The target is the small ubiquitin-related modifier (SUMO) of Thalictroideae, a protein that cells attach to other proteins to regulate them. The site covers exposed strands of its sheet, a neighbouring basic loop and the start of the glycine-rich tail.

Target sequence: MSTVSKRKRGEDSKETSMNHPNHVNLKVKGLDGTEVCYRVKRNLPLGQLLNTYCERQSLEFKTVAFLLNGKRIKERHTPAQLHMEDGDEIDAMLHQGGGGPEV

Starting minibinder, 87 residues: SNDSDFDVFYVDLTDSKGKTRRIKIARDKKTGDYYASERIKKLSLEDAIAEIKKKNIDQMLYVDKEDNELYLLIYVNGKLPLPKRIN

Backbone model:
């Protein structure tokens, strides 16, 4: 009888009985210790968050690396894929040099 | 573990008032690109030497204009060793 989940309720309550929320609250730590908080859906790509952050900080997206525990966050990654939890911190770090050929 | 994309390390810098701050540095293991938690000036070595002397500080980070690499410049007791490339 538990199979009678109604999709037509239109409530923010989800039909899943799992303890996992549909959203996660993330912090983006920027330059000089600034923080911006975002609430995002666990199953949606982070690209909009990352690009929105850069736009609001007047940063060119290509100059910023976003890190979670030493791993690069890509636009196509979702919070669920990265196993993010509430309060997880994303480091927004600015490219400074290296890696390029010398002239 | 070694599953990280970056080597992460920290540099402690002390300003002229004696206040210490910690800078997070991340080096992309694949490309060698450096990223940091604050903006770092791009300077020639000559200008970096002038700046560390003007600010009367013991050390500073800078990106060298000639090779686009990140360096730690140390200036203690009026002696200036060669800048140390970060990682």
């Amino acid at each position: 009888m538990s199979t009678v989940s109604k999709r037509k309720r239109g409530e923010d309550s989800k039909e899943t009985s799992m303890n996992h929320p549909n959203h996660v609250n993330l912090k983006v730590k920027g330059l000089d210790g600034t923080e911006v908080c975002y609430r995002v859906k666990r199953n949606l790509p982070l690209g909009q968050l990352l690009n929105t952050y850069c736009e609001r900080q007047s940063l060119e997206f290509k100059t910023v690396a976003f890190l979670l525990n030493g791993k690069r966050i890509k636009e196509r990654h979702t919070p669920a894929q990265l196993h993010m939890e509430d309060g997880d911190e994303i480091d927004a770090m600015l490219h400074q040099g290296g890696g390029g050929p010398e002239v | 573990s070694n599953d990280s994309d970056f080597d992460v390390f920290y540099v402690d810098l002390t300003d002229s008032k004696g206040k210490t701050r910690r800078i997070k540095i991340a080096r992309d293991k694949k490309t060698g690109d450096y990223y940091a938690s604050e903006r770092i000036k791009k300077l020639s070595l000559e200008d970096a030497i002038a700046e560390i002397k003007k600010k009367n500080i013991d050390q500073m980070l800078y990106v060298d204009k000639e090779d686009n690499e990140l360096y730690l410049l140390i200036y203690v007791n009026g002696k200036l060793p060669l800048p140390k490339r970060i990682n």

The structures and all effects on binding come from a prediction model, so they are plausible estimates and have not been measured.

At the start, binder residues 3 to 6 lie along target G70, K71 and R72. The binder's second strand crosses target D91 and M93, and its third strand, residues 33 to 36, pairs with the target backbone from L94 to G97. Replacements are always in the binder, and each candidate is built from and compared with the parent sequence, the best design so far.

## Candidate 1

F6->W/A36->G/E69->D is predicted to bind worse. In the first strand, binder F6 rests against target L67 and R72 and shares a backbone hydrogen bond with G70. The bulkier tryptophan keeps only R72, and the preceding binder loop loses contact with target G70 and K71. Binder G36 still pairs with target L94 but lacks the methyl group that touched Q96, while binder D69 only grazes the tail. A poor fit of the larger ring is plausible, though it is not tested alone.

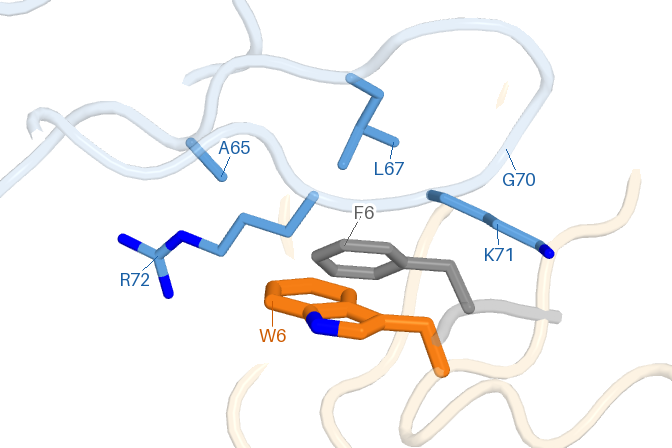
F6->W beside target L67, G70 and R72, with the old side chain gray, the new one orange and target residues blue. Each close-up shows one of several predicted models, with close polar atoms joined by dashes; only those that persist from model to model count as bonds in the text.

## Candidate 2

D5->Q is expected to hurt. Binder D5 lies against target K71 and hydrogen-bonds to the backbone of G70 and R72. Glutamine only skims this loop, and binder S4 also comes away from target G70. The short, acidic side chain probably settles against the basic loop more readily than a longer, neutral amide.

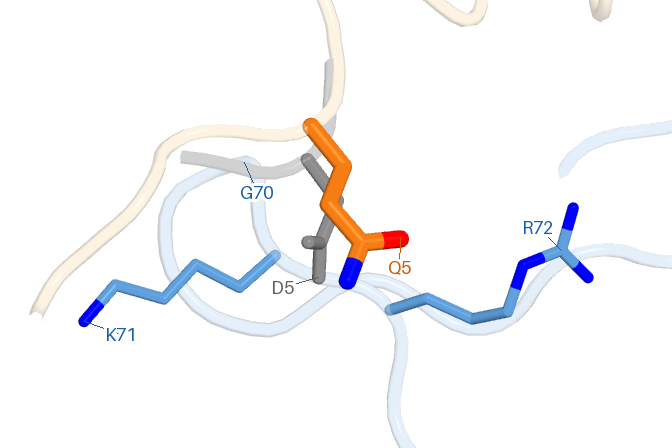
D5->Q with target G70, K71 and R72.

## Candidate 3

For D28->E/Y35->G/E69->K, the predicted effect is strongly negative. The model cannot place the binder reliably, so only the old contacts offer clues. Binder D28 forms a salt bridge with target R72, and binder Y35 covers target A65, M93, L94 and H95 while hydrogen-bonding to R72. Binder E69 has no steady partner. Glycine removes a central ring and tends to loosen a strand, making it a likely but unproven cause.

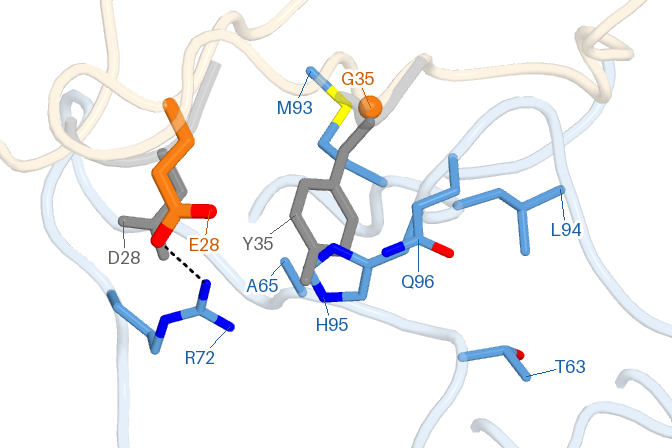
Y35->G and D28->E near target A65, R72 and M93 to H95.

## Candidate 4

D5->S/F6->Q/I40->L is expected to be a much weaker binder, and no dependable complex emerges. In the parent sequence, D5 and F6 hold the target's basic loop, and binder I40 touches target Q96. Giving up both the charge and the aromatic ring may release the loop, although the leucine could also contribute.

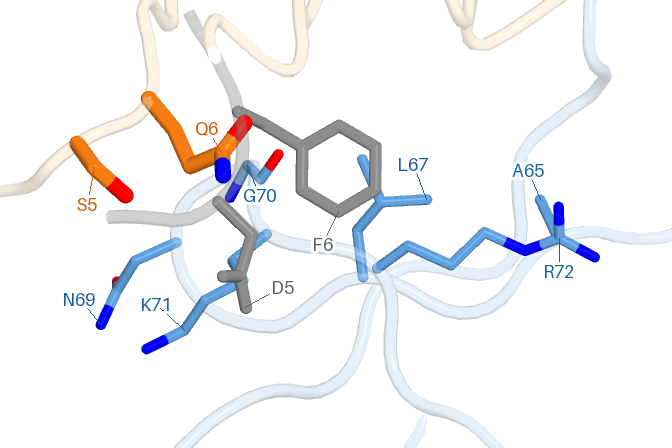
F6->Q and D5->S with target L67 and G70 to R72.

## Candidate 5

I25->M/A26->Q/I40->Y is far less likely to bind, by the model, which finds no convincing arrangement. Binder A26 sits against target M93, which binder I25 only brushes. A long polar glutamine may not suit that close nonpolar contact, and tyrosine may crowd the region around target Q96. These possibilities cannot be separated here.

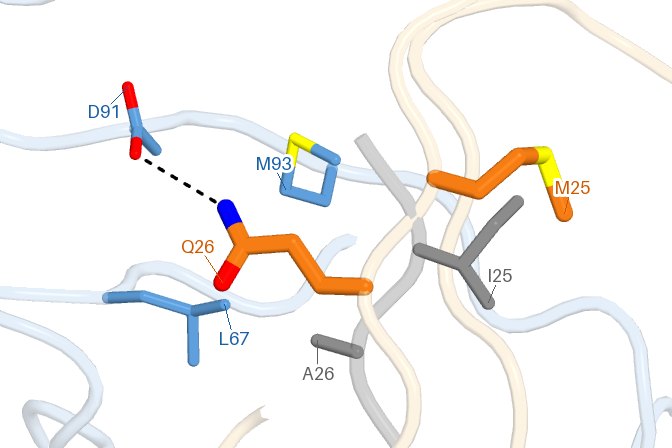
A26->Q and I25->M with target L67, D91 and M93.

## Candidate 6

E69->T is predicted to bind about as well as the parent sequence and is not kept. Binder E69, in the fifth strand, has no lasting target contact, and threonine scarcely reaches target G98. The hydrogen bond from binder D33 to target H95 disappears at no evident cost.

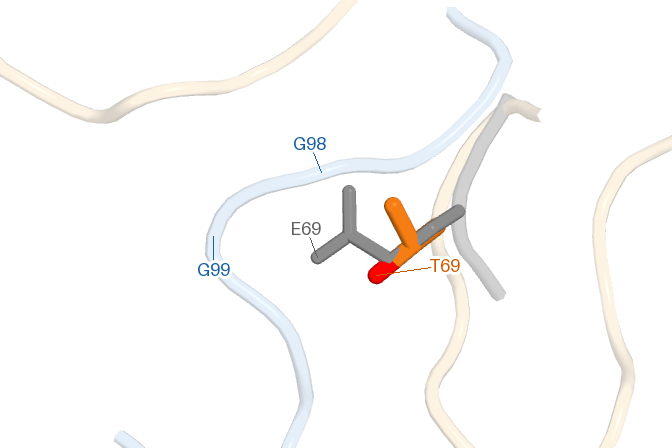
E69->T near target G98 and G99.

## Candidate 7

D33->E/Y34->K/Y35->R is expected to hurt greatly, leaving the binder's position uncertain. This stretch of the third strand normally follows the target closely: binder D33 meets target H95, binder Y34 pairs with target Q96 and G97, and binder Y35 covers the patch around target M93. Flexible charged side chains are probably poor substitutes for the rings, and an arginine at 35 could be repelled by target R72.

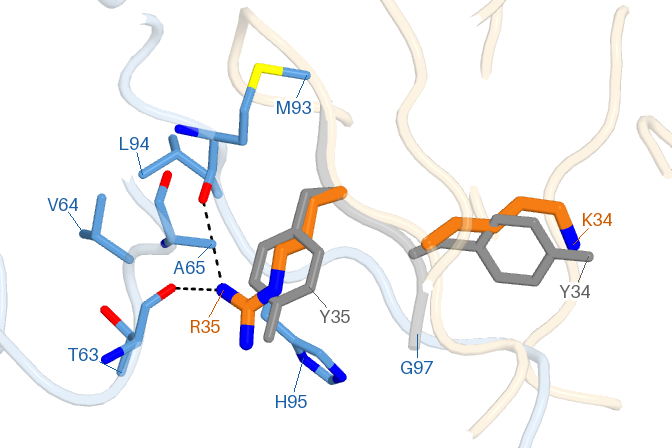
Y35->R and Y34->K with target A65, M93 to H95 and G97.

## Candidate 8

The predicted effect of E38->K is neutral, and the parent sequence stays. Binder E38 sits in a loop close to the like charge of target D32. Lysine removes that pairing and gains a backbone hydrogen bond to target Q96. The contacts do not explain why this brings no benefit, though water may already screen the repulsion.

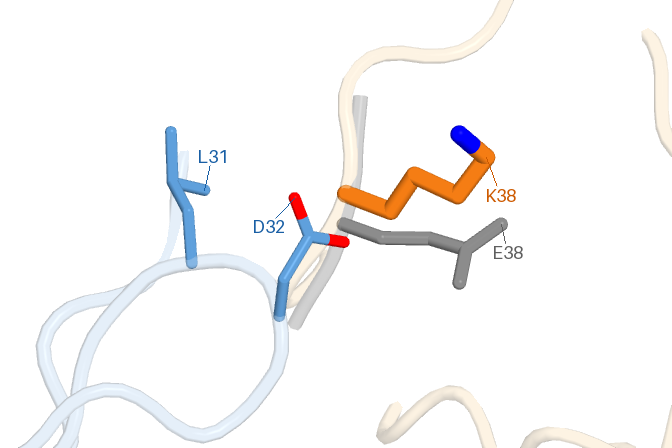
E38->K beside target L31 and D32.

## Candidate 9

F6->L is expected to be a weaker binder. Leucine still touches target L67 and R72, but the backbone bonds from binder positions 5 and 6 to target G70 are lost, along with nearby loop packing. New contacts from binder V8 to target G70 and binder Y35 to target V64 do not compensate. The tryptophan candidate loses the same bonds, suggesting that phenylalanine has the shape to keep the backbones aligned.

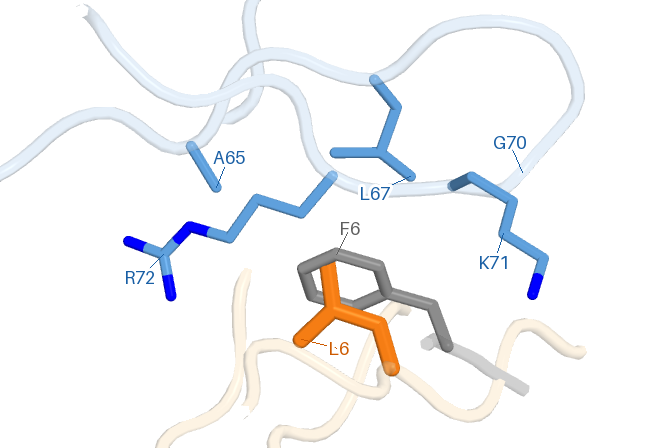
F6->L with target A65, L67, G70 and R72.

## Candidate 10

V63->T leaves predicted binding essentially unchanged and is not carried forward. In the binder's fourth strand, valine leans on target Q96, whereas the similarly shaped threonine hydrogen-bonds to that residue's backbone. Binder S4 also loses its contact with target G70. The gains and losses appear to balance.

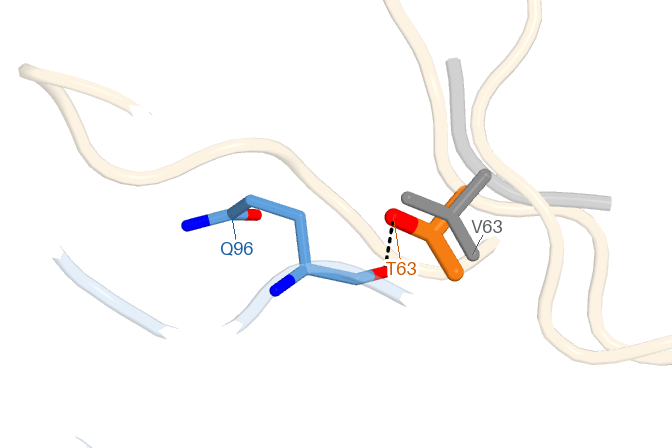
V63->T next to target Q96.

## Candidate 11

D5->Y/Y35->H/K42->L is predicted to bind better and becomes the parent sequence. Binder H35 covers target A65, M93, L94 and H95 as tyrosine did, without the hydrogen bond to R72. Binder Y5 lies against target K71 but gives up aspartate's bonds to the loop backbone, and binder L42 lightly brushes the tail.

The binder also shifts. Its S4 now pairs with the backbone of target R72, and its D33 and Y34 gain contacts with target Q96. Binder S4 leaves target G70, binder A26 leaves target M93, and binder Y34 loses its bond to target G97. The new seating may explain the gain, but no single replacement can be credited.

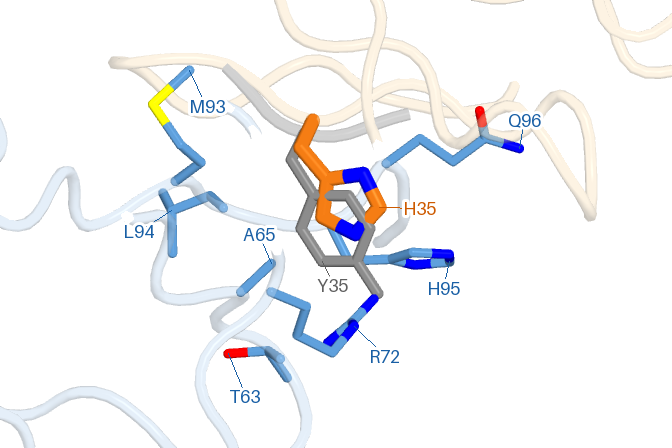
Y35->H among target A65, R72 and M93 to Q96.

## Candidate 12

H35->Y/I40->P/V63->I is much less likely to bind, by the model, and yields no trustworthy complex. In the parent sequence, I40 shares a backbone hydrogen bond with target G97. Proline has no amide hydrogen and restricts the backbone, so it could disrupt that loop. Isoleucine adds bulk beside target Q96, and tyrosine, though accommodated in the starting design, might fit the shifted interface differently.

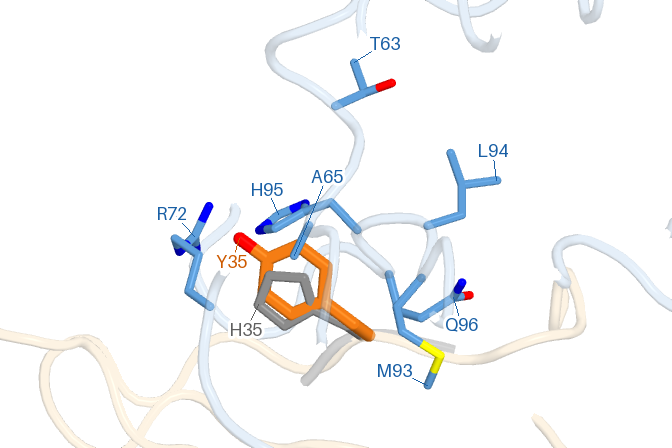
H35->Y with target A65, R72 and M93 to Q96.

## Candidate 13

V63->I alone has a strongly negative predicted effect. Isoleucine still touches target Q96, but the binder moves. Its D33 and Y34 lose their recently gained contacts with target Q96, and its I40 loses the bond to target G97. Binder A36, E38 and I40 engage target Q96 instead. Since valine-sized threonine was tolerated earlier, the extra carbon probably crowds this spot. This replacement could also account for much of the loss in candidate 12.

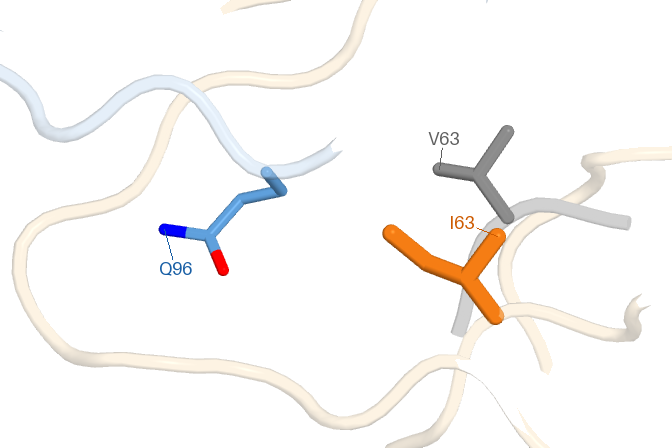
V63->I next to target Q96.

## Candidate 14

Y5->D/K41->P/L42->K is expected to be a weaker binder. Binder D5 regains its bonds to target G70 and R72, but the binder shifts, losing the bond from its S4 to target R72 and contacts from its D33 and Y34 to target Q96. Binder P41 has no steady contact, and binder K42 only grazes the tail. The result hints that Y5 or L42 supports the parent sequence's seating, although the added proline clouds the comparison.

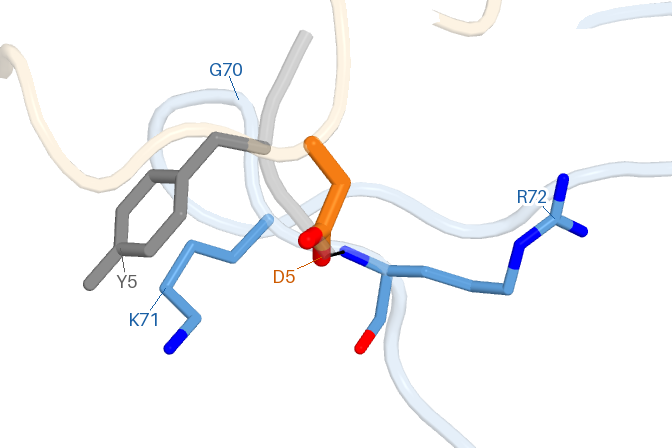
Y5->D with target G70, K71 and R72.

## Candidate 15

S4->D is expected to help and is carried into the parent sequence. Aspartate keeps serine's backbone hydrogen bond with target R72 and adds a salt bridge to target K74. Elsewhere, binder S37 recovers a backbone bond with target D32. The likely reason for the gain is that a negative charge complements the basic loop without disturbing the backbone pairing.

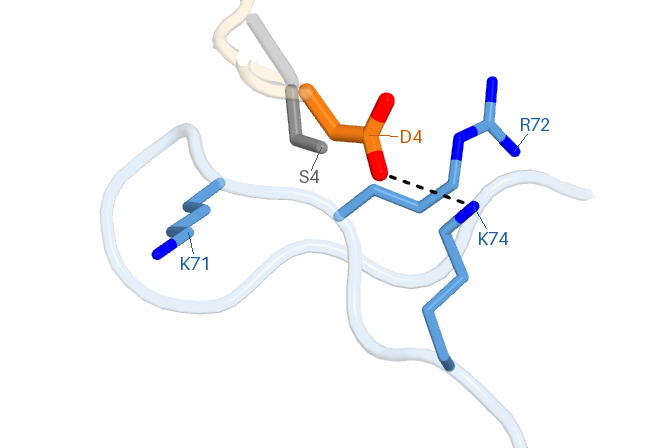
S4->D beside target K71, R72 and K74.

## Candidate 16

D4->M is predicted to bind much worse. Methionine keeps the backbone bond and spreads over target K71, R72 and K74, but it cannot form the salt bridge. The bond between binder S37 and target D32 is also lost. At this position, broader nonpolar contact seems a poor exchange for a complementary charge.

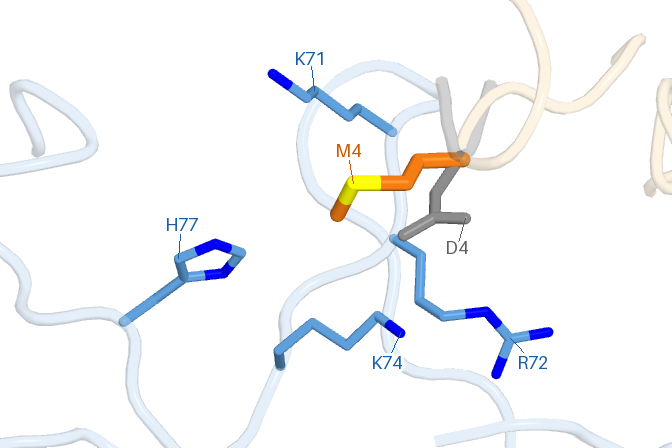
D4->M with target K71, R72, K74 and H77.

## Candidate 17

Y5->E/V8->K/R39->E is expected to hurt badly. Binder E5 makes the loop contacts that D5 once made, but binder D4 loses both its bond to target R72 and its salt bridge with K74, and binder F6 leaves target A65. Binder K8 hardly reaches target G70 and D91, and binder E39 keeps little of arginine's contact with target L94. Adjacent acids at 4 and 5 may compete for the basic loop, though the other replacements could matter as much.

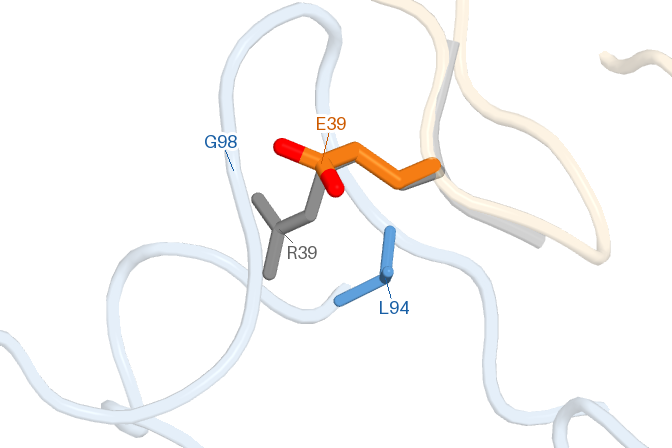
R39->E near target L94 and G98.

## The resulting design

Candidate 15 is the best overall. It carries S4->D/D5->Y/Y35->H/K42->L and is predicted to bind far better than the starting design, with a confidently modelled interface.

Final sequence: SNDDYFDVFYVDLTDSKGKTRRIKIARDKKTGDYHASERIKLLSLEDAIAEIKKKNIDQMLYVDKEDNELYLLIYVNGKLPLPKRIN

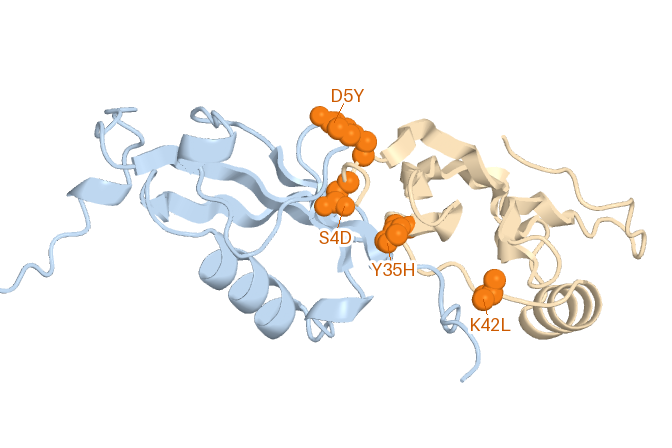
The whole final complex, with the target pale blue, the binder pale orange and side chains that differ from the start as orange spheres.

## What the target wants

At the target's basic loop, the predictions favor aspartate at binder position 4 to reach target K74, and phenylalanine at 6 to cover target A65, L67 and R72 while pairing with G70. Binder Y5 fits against target K71, although its benefit is seen only together with binder H35 and L42.

In the centre, the predictions favor a binder strand paired with target L94 to Q96, with a ring at position 35, histidine in the best design, over target A65 and M93. A valine-sized side chain suits binder position 63 beside target Q96. The salt bridges from binder K24 to target D91 and binder D28 to target R72 are present in both the starting and final designs, but neither is tested alone. Binder positions 38 and 69 tolerate the single replacements tried.

The clearest things to avoid in the binder, by the model, are methionine at 4, glutamine at 5, leucine at 6 and isoleucine at 63. Combined replacements also caution against removing the ring at 35, enlarging the side chain at 6 or 26, and putting proline at 40 or 41.